Biochemist: The target is an L,D-TPase catalytic domain-containing protein from Paracoccaceae: MMRPVLAFALMLALCLPAPSAQANINASSPEITQLLLDKSERTLYLLNGRTAVRKYRVDLGTNPEGHKRFRGDGRTPEGLYYITHRNPNSNFFLSLGISYPNAADRAHARRQGRDPGGDIFIHGRGARVQNPPPDWTRGCAAVTDSEMAEIFDLVRPGTPIFIKP

The starting nanobody, numbered sequentially along its chain, is: QWQLVESGGGLVQAGGSLRLSCTASGFPINKGVMGWYRQTAGNEREWVALIFPPPFTIYADSVKGRFTISRDNAKNTVYLQMNSLKPEDTAVYYCTAEFPVPRGREQEEYWGQGTPVTVSS

In silico complex, binder last:
Amino acid sequence: MMRPVLAFALMLALCLPAPSAQANINASSPEITQLLLDKSERTLYLLNGRTAVRKYRVDLGTNPEGHKRFRGDGRTPEGLYYITHRNPNSNFFLSLGISYPNAADRAHARRQGRDPGGDIFIHGRGARVQNPPPDWTRGCAAVTDSEMAEIFDLVRPGTPIFIKP
Amino acid sequence: QWQLVESGGGLVQAGGSLRLSCTASGFPINKGVMGWYRQTAGNEREWVALIFPPPFTIYADSVKGRFTISRDNAKNTVYLQMNSLKPEDTAVYYCTAEFPVPRGREQEEYWGQGTPVTVSS
Repeated sequence: MMRPVLAFALMLALCLPAPSAQANINASSPEITQLLLDKSERTLYLLNGRTAVRKYRVDLGTNPEGHKRFRGDGRTPEGLYYITHRNPNSNFFLSLGISYPNAADRAHARRQGRDPGGDIFIHGRGARVQNPPPDWTRGCAAVTDSEMAEIFDLVRPGTPIFIKP
Repeated sequence: QWQLVESGGGLVQAGGSLRLSCTASGFPINKGVMGWYRQTAGNEREWVALIFPPPFTIYADSVKGRFTISRDNAKNTVYLQMNSLKPEDTAVYYCTAEFPVPRGREQEEYWGQGTPVTVSS
């Protein structure tokens, strides 16, 4: 003849949703507030305020001293500019546009009856550029493709860039 | 209407100090790149110091360690403290405000009228 024993198990198993670990992923994506291109050092700094978050060696234009004045002069611009756009389909792998020429650059070229040029970028090398000599561009700032992938992910359009002599 | 008004220029002996001030009206200085440029006779303007919206400062090599740029957001004023002045620092000093913008628009830049600084030996 029967006796069922009721074991009263206290159900403390609350199925709480685990907090996501997505916050840890965000620590790999630091904010970049401005860029500094030091031409004499051949160094591009990615900065967050006062902190240099990244730095890269760059190649400049074939005429690397002095401010770009005209199309074809092989010079890299000097002064304050900004990042204009991102191009994931560059012949140099990836590129970020620089806002050369600004109003002053255009005015100077106009006074001389000359074309100031344009199409100045930070870019990689792409498949066709292997072991280039130093300062191989027509005025752009060039890094390796792996470096450019990192820069492309970190830098937004509208970011100021100062190009120091 | 947007303006930059410089003050504090003048005559000073070599080794002396001056503090330049630049008060902005019509825009907040913490939204742009503020700076000082200088121009000597017969030459183009050259940058002296810049201060970025999140505070980061850079200086021309010729003034590094002697000049300090700063800003007071409450007074909407940028300063250039110039110490250990040399005769080669003689120039007209210009305050600037620059607002980098996305592609397809002009970079907006504003200049003061300039304040002369003369450093005598």

Structural biologist: All the structures and binding outcomes here are computed, not measured.

Biochemist: What is the expected affinity change for the nanobody mutant with I58A and R103S?

Structural biologist: A large decrease. In the starting binder, Ile58 in CDR2 rests against target Leu36 and Phe162, and Arg103 in CDR3 against target Thr84 and His85. Both substitutions shorten a contacting side chain, but the mutant cannot be placed reliably, so neither can be singled out. The starting design remains the parent, the best so far and the one we build on.

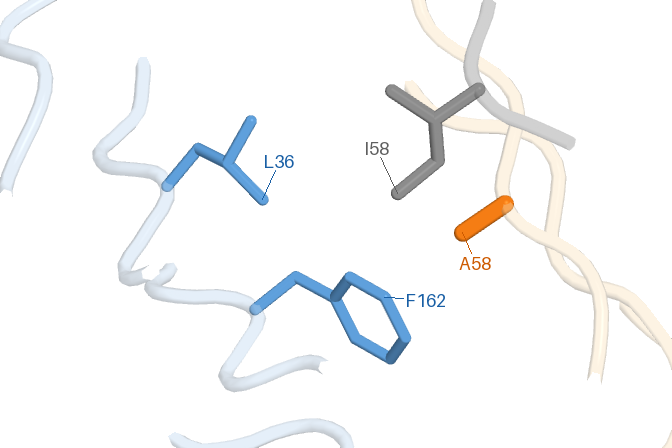
I58A beside target Leu36 and Phe162, with the old side chain gray, the new one orange and target residues blue. In every panel, a dashed line is a polar contact in that particular model; the text follows the consensus of the predictions, so the two can differ.

Biochemist: Does the mutant with F52S, Y59T and R103Y bind more tightly than the parent?

Structural biologist: No, predicted binding is far weaker, and no dependable arrangement emerges. The parent's Phe52 meets target Gln34, Leu80 and Pro160, while its Tyr59 only grazes target Lys164. Losing the ring at 52 may hurt, though the other substitutions could contribute.

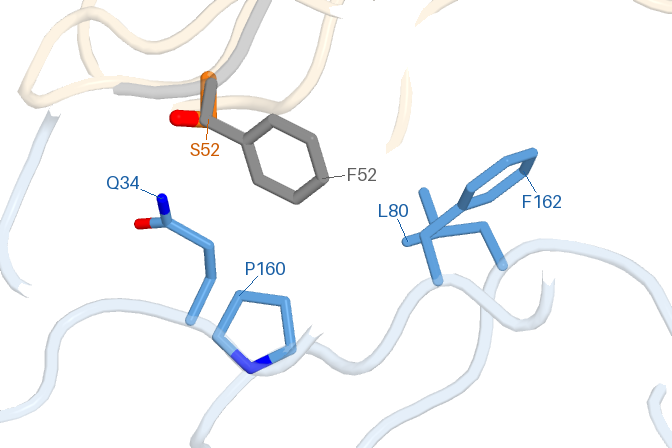
F52S laid onto the parent's pose, with target Gln34, Leu80, Pro160 and Phe162.

Biochemist: Does binding rise after F56T, R103L and E109R?

Structural biologist: No, it is predicted to fall sharply. Binder Phe56 normally lies across target Gln34, Leu47, Gly49 and Arg50, a patch that threonine is probably too small to cover. Binder Glu109 has little contact to lose, but Arg103 also changes, and the mutant's placement is uncertain.

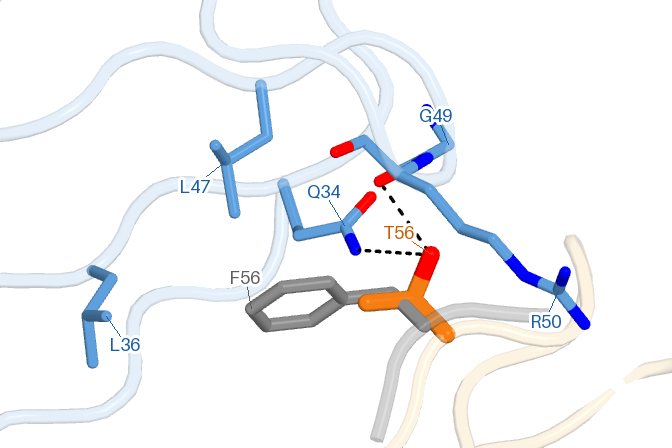
F56T with target Gln34, Leu36, Leu47, Gly49 and Arg50.

Biochemist: True or false: F56L alone would cost some binding.

Structural biologist: True, predicted binding drops. Leucine still reaches target Gln34, Leu47 and Arg50 but loses Gly49, and binder Lys64 ends up near the similarly charged target Lys164. A broad, flat ring seems to suit this patch better than a branched chain.

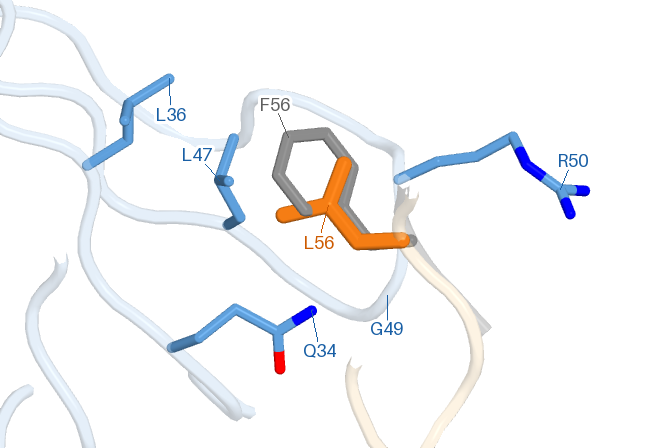
F56L with target Gln34, Leu36, Leu47, Gly49 and Arg50.

Biochemist: What affinity change is expected from Q107A?

Structural biologist: An increase, so this becomes the parent. Gln107 in CDR3 hydrogen-bonds to the backbone of target Leu80 and leans on target Tyr82. Alanine keeps only the tyrosine contact, and binder Trp47 loses target Lys164, so the contacts don't explain the gain. Perhaps the bond fails to repay the cost of stripping water from glutamine.

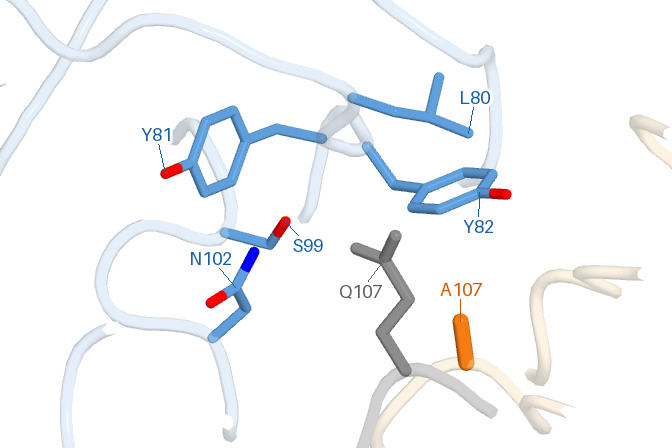
Q107A near target Leu80, Tyr81 and Tyr82.

Biochemist: With V33Y and F52I, is binding tighter than the new parent's?

Structural biologist: No, it is modelled as far weaker. Tyr33 in CDR1 keeps valine's contacts with target Leu80 and Pro160 and adds a hydrogen bond to target Gln34. However, binder Ile52 reaches only that glutamine, the nanobody shifts, and its Ile58 leaves target Phe162. The new bond apparently cannot offset the disturbed packing.

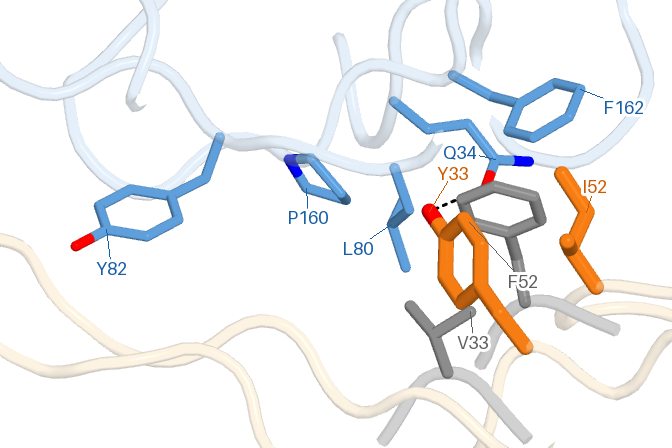
V33Y and F52I with target Gln34, Leu80, Tyr82, Pro160 and Phe162.

Biochemist: Does binding go up after P100R?

Structural biologist: No, computed binding falls. In CDR3, arginine retains proline's contact with target Tyr82 and adds target Gly158, while framework Glu44 loses a hydrogen bond to target His108. Proline's rigidity may help the loop in this particular parent.

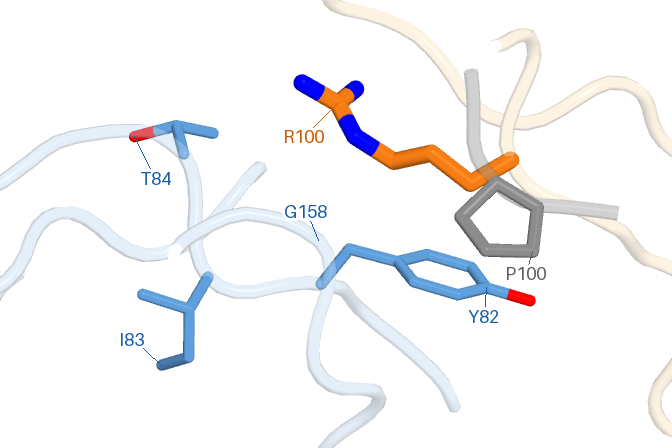
P100R with target Tyr82, Ile83, Thr84 and Gly158.

Biochemist: True or false: combining P54G, I58L and E98F would cost binding.

Structural biologist: False, it gains predicted binding, and all three carry forward. In CDR3, Glu98 touches only target Leu80, whereas Phe98 also reaches Tyr81 and Tyr82. In CDR2, Leu58 keeps target Leu36 and Phe162 but drops Lys164, Gly54 gives up target Thr33, and the Pro55 backbone gains a hydrogen bond to target Arg50. Replacing a charge with a ring plausibly suits the leucine and tyrosines, but the credit belongs to the set.

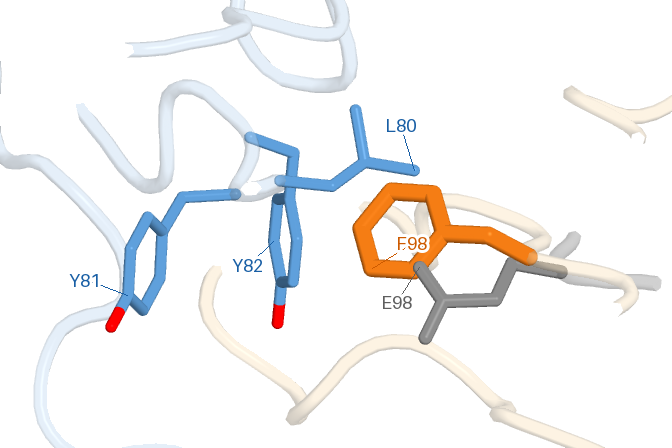
E98F with target Leu80, Tyr81 and Tyr82.

Biochemist: How is affinity expected to change with F52Y?

Structural biologist: It decreases greatly. The parent's Phe52 sits against target Gln34 and Leu80, and with tyrosine there is no trustworthy bound position. Only a hydroxyl is added, so I infer that it lacks either room or a hydrogen-bonding partner.

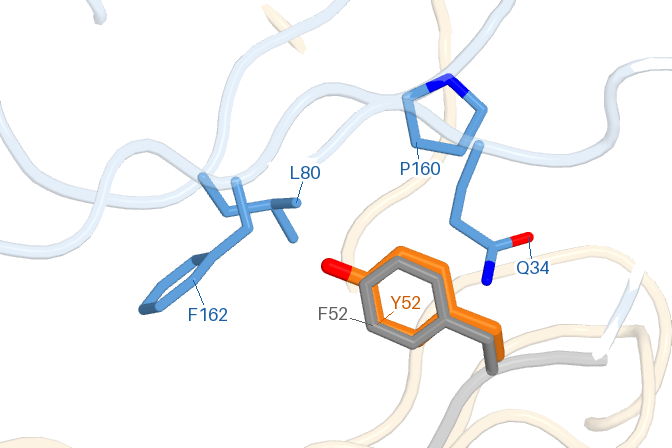
F52Y with target Gln34, Leu80, Pro160 and Phe162.

Biochemist: Does the F56L, P100R and E106T mutant bind more tightly than the parent?

Structural biologist: No, the prediction is much weaker binding. Binder Arg100 hydrogen-bonds to the backbone of target Gly158, but replacing Glu106 in CDR3 removes a salt bridge to target Arg106 and a backbone bond to target Tyr82. Binder Leu56 trades target Leu47 for Arg50. The nanobody also moves, its Phe52 and Leu58 losing target Leu80 and Leu36 respectively, so the damage looks distributed.

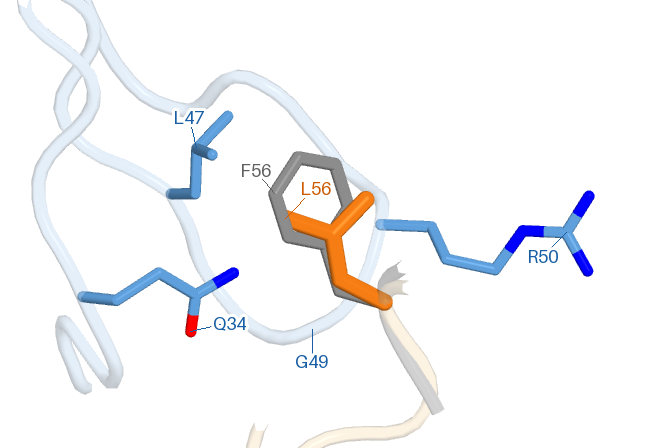
F56L with target Gln34, Leu47, Gly49 and Arg50.

Biochemist: Tell me whether binding rises after V33A, F56L and P100G.

Structural biologist: No, it falls steeply in the prediction. The parent's Val33 contacts target Leu80 and Pro160, and its Pro100 contacts target Tyr82, Gly158 and Pro160. Alanine and glycine hardly reach that surface, and binder Leu56 meets only target Arg50. The combined loss of nonpolar contact is the likely cause.

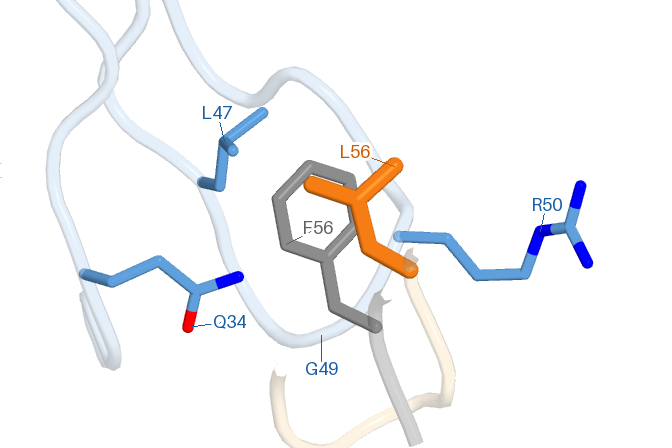
F56L shown beside target Gln34, Leu47, Gly49 and Arg50.

Biochemist: True or false: R105V would weaken binding.

Structural biologist: True, modelled binding is weaker. This CDR3 position hydrogen-bonds to target Tyr82 through its backbone with either side chain, so the contacts leave the loss unexplained.

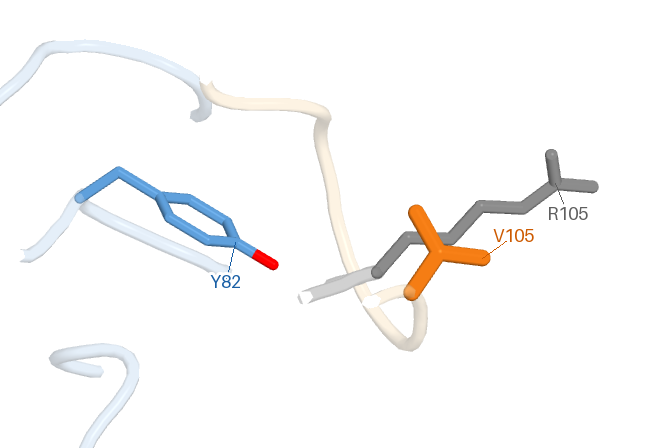
R105V beside target Tyr82.

Biochemist: What is the expected affinity change for P55W with E109Q?

Structural biologist: An increase, and both join the parent. In CDR2, Trp55 keeps the backbone bond to target Arg50 but not proline's packing against it. In CDR3, Gln109 brushes target Leu80, where glutamate has no lasting contact. Binder Phe56 swaps target Gln34 for Leu36, and binder Phe52 loses target Leu80. The benefit may be indirect, and I can't assign it to either substitution.

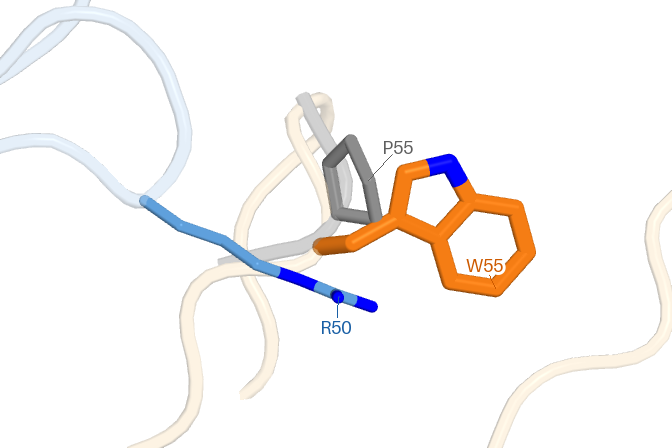
P55W beside target Arg50.

Biochemist: Do F99V, P100R and E106T make a tighter binder than that parent?

Structural biologist: No, predicted binding is essentially unchanged, so the parent stays. Binder position 99 has no stable contact either way. Arg100 loses target Pro160 but bonds to the backbone of target Pro157, and Thr106 exchanges the salt bridge for contact with target Tyr82. That bridge appears replaceable here.

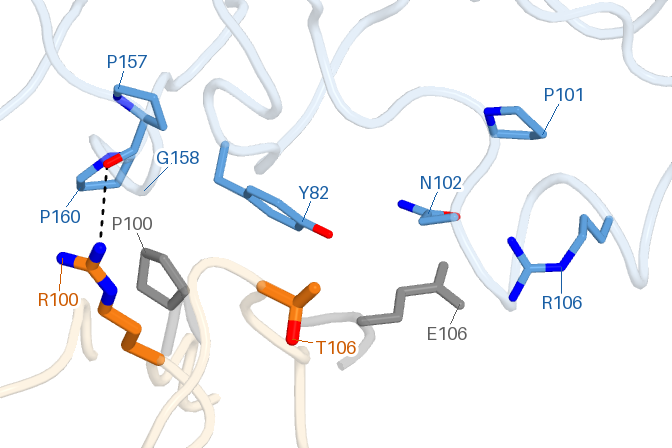
P100R and E106T with target Tyr82, Arg106, Pro157, Gly158 and Pro160.

Biochemist: Does binding rise with L50Y, F56L and Y59D?

Structural biologist: No, it is computed to fall a long way, with no convincing placement. The parent's Leu50, in CDR2, nestles against target Leu80 and Phe162, where tyrosine might crowd. Its Tyr59 is peripheral, but F56L is unfavorable alone in an earlier parent, so the cause remains open.

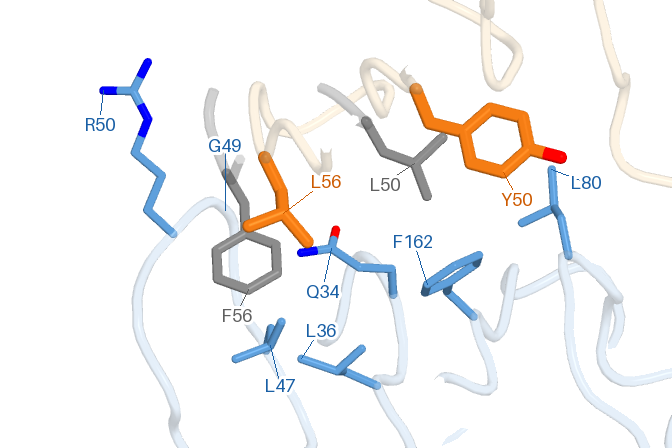
F56L and L50Y with target Leu36, Leu47, Arg50, Leu80 and Phe162.

Biochemist: True or false: R105G would cost some binding.

Structural biologist: False, predicted binding is retained, though with no gain the parent stays. Binder Arg105 now only skims target Tyr82. Glycine makes no lasting contact, and binder Phe56 loses target Leu36 without evident cost. Arginine seems unnecessary here, so the earlier loss may reflect valine itself or the different parent.

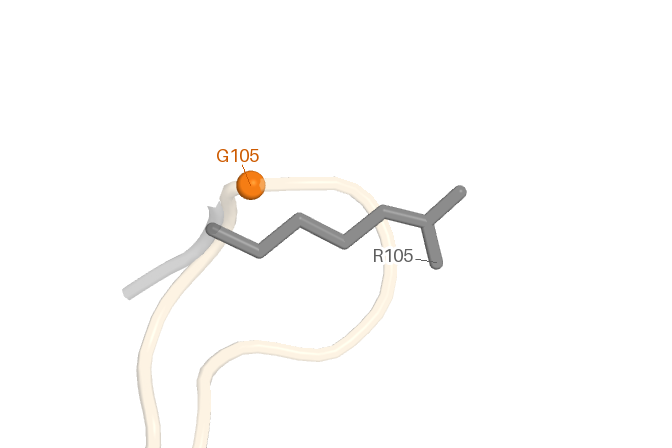
R105G, with no target residue close enough to be drawn.

Biochemist: What change is expected from P100R alone on the current parent?

Structural biologist: None to speak of, and proline is kept. Arginine gives up target Gly158 and Pro160 and scarcely reaches target Tyr82, while binder Glu106 gains contact with that tyrosine, perhaps compensating. The cost of this substitution seems to depend on the surrounding sequence.

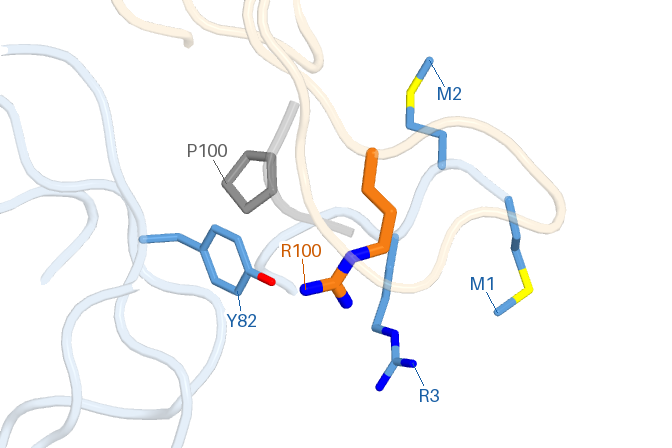
P100R with the parent laid onto the new pose, showing target Met1, Met2, Arg3 and Tyr82.

Biochemist: Does the G54D, F56I and E106H mutant bind more tightly than the parent?

Structural biologist: No, it is predicted to bind far more weakly. Binder Asp54 gains a hydrogen bond to target Thr33, but Ile56 loses the ring's contacts with target Leu36 and Leu47, and His106 loses the bridge to target Arg106. The earlier mutants make me suspect position 56, though it isn't isolated here.

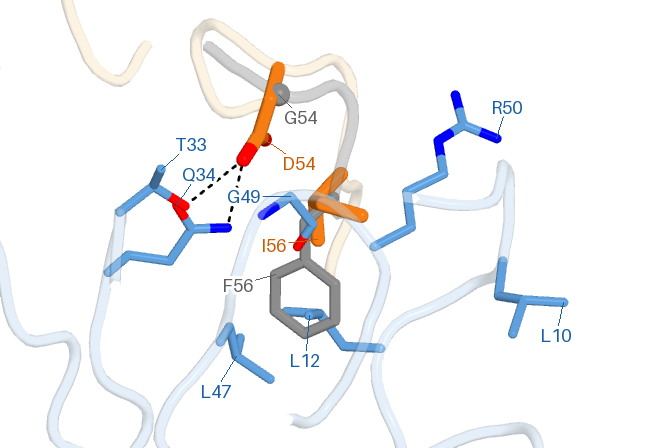
F56I and G54D with target Thr33, Gln34, Leu47, Gly49 and Arg50.

Biochemist: Which design comes out best overall?

Structural biologist: The one carrying P54G, P55W, I58L, E98F, Q107A and E109Q. It has a confidently modelled interface and is predicted to bind far better than the starting nanobody.

Its sequence is: QWQLVESGGGLVQAGGSLRLSCTASGFPINKGVMGWYRQTAGNEREWVALIFPGWFTLYADSVKGRFTISRDNAKNTVYLQMNSLKPEDTAVYYCTAFFPVPRGREAEQYWGQGTPVTVSS

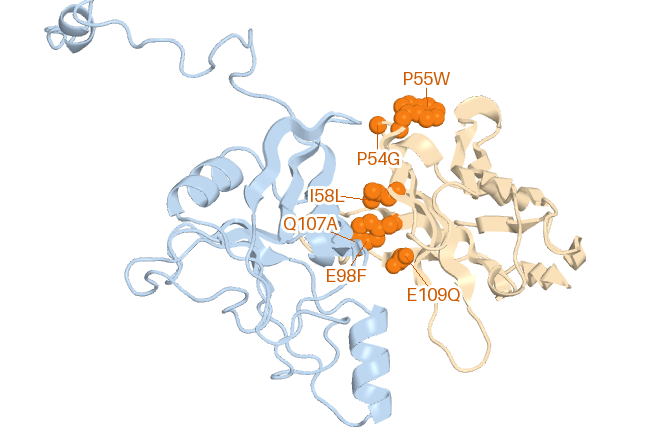
The final complex, with the target pale blue, the binder pale orange and side chains that differ from the start as orange spheres.

Biochemist: So what does this target want from a binder?

Structural biologist: The predictions favor nonpolar coverage of its strands. Binder Val33, Leu50 and Leu58 supply medium-sized aliphatic side chains that together cover target Leu36, Leu80, Pro160 and Phe162, with framework Trp47 against target Phe162 and Lys164. Phenylalanine is favored at binder position 52, beside target Gln34, and at 56, across target Leu36, Leu47 and Arg50; single substitutions support both. Binder Phe98 spans target Leu80, Tyr81 and Tyr82, although its benefit is seen only in combination, and a small alanine is preferred to glutamine at binder position 107.

Around that core, the binder's Trp55 backbone bonds to target Arg50, its Pro100 rests on target Gly158 and Pro160, and its Glu44 and Glu106 pair with target Arg69 and Arg106 respectively. Pro100 and Glu106 look replaceable in the final design. The predictions argue against adding a hydroxyl at binder position 52, removing the ring at 56, putting valine at 105 or shrinking several packing residues at once. They favor preserving that packing over trading it for an extra hydrogen bond.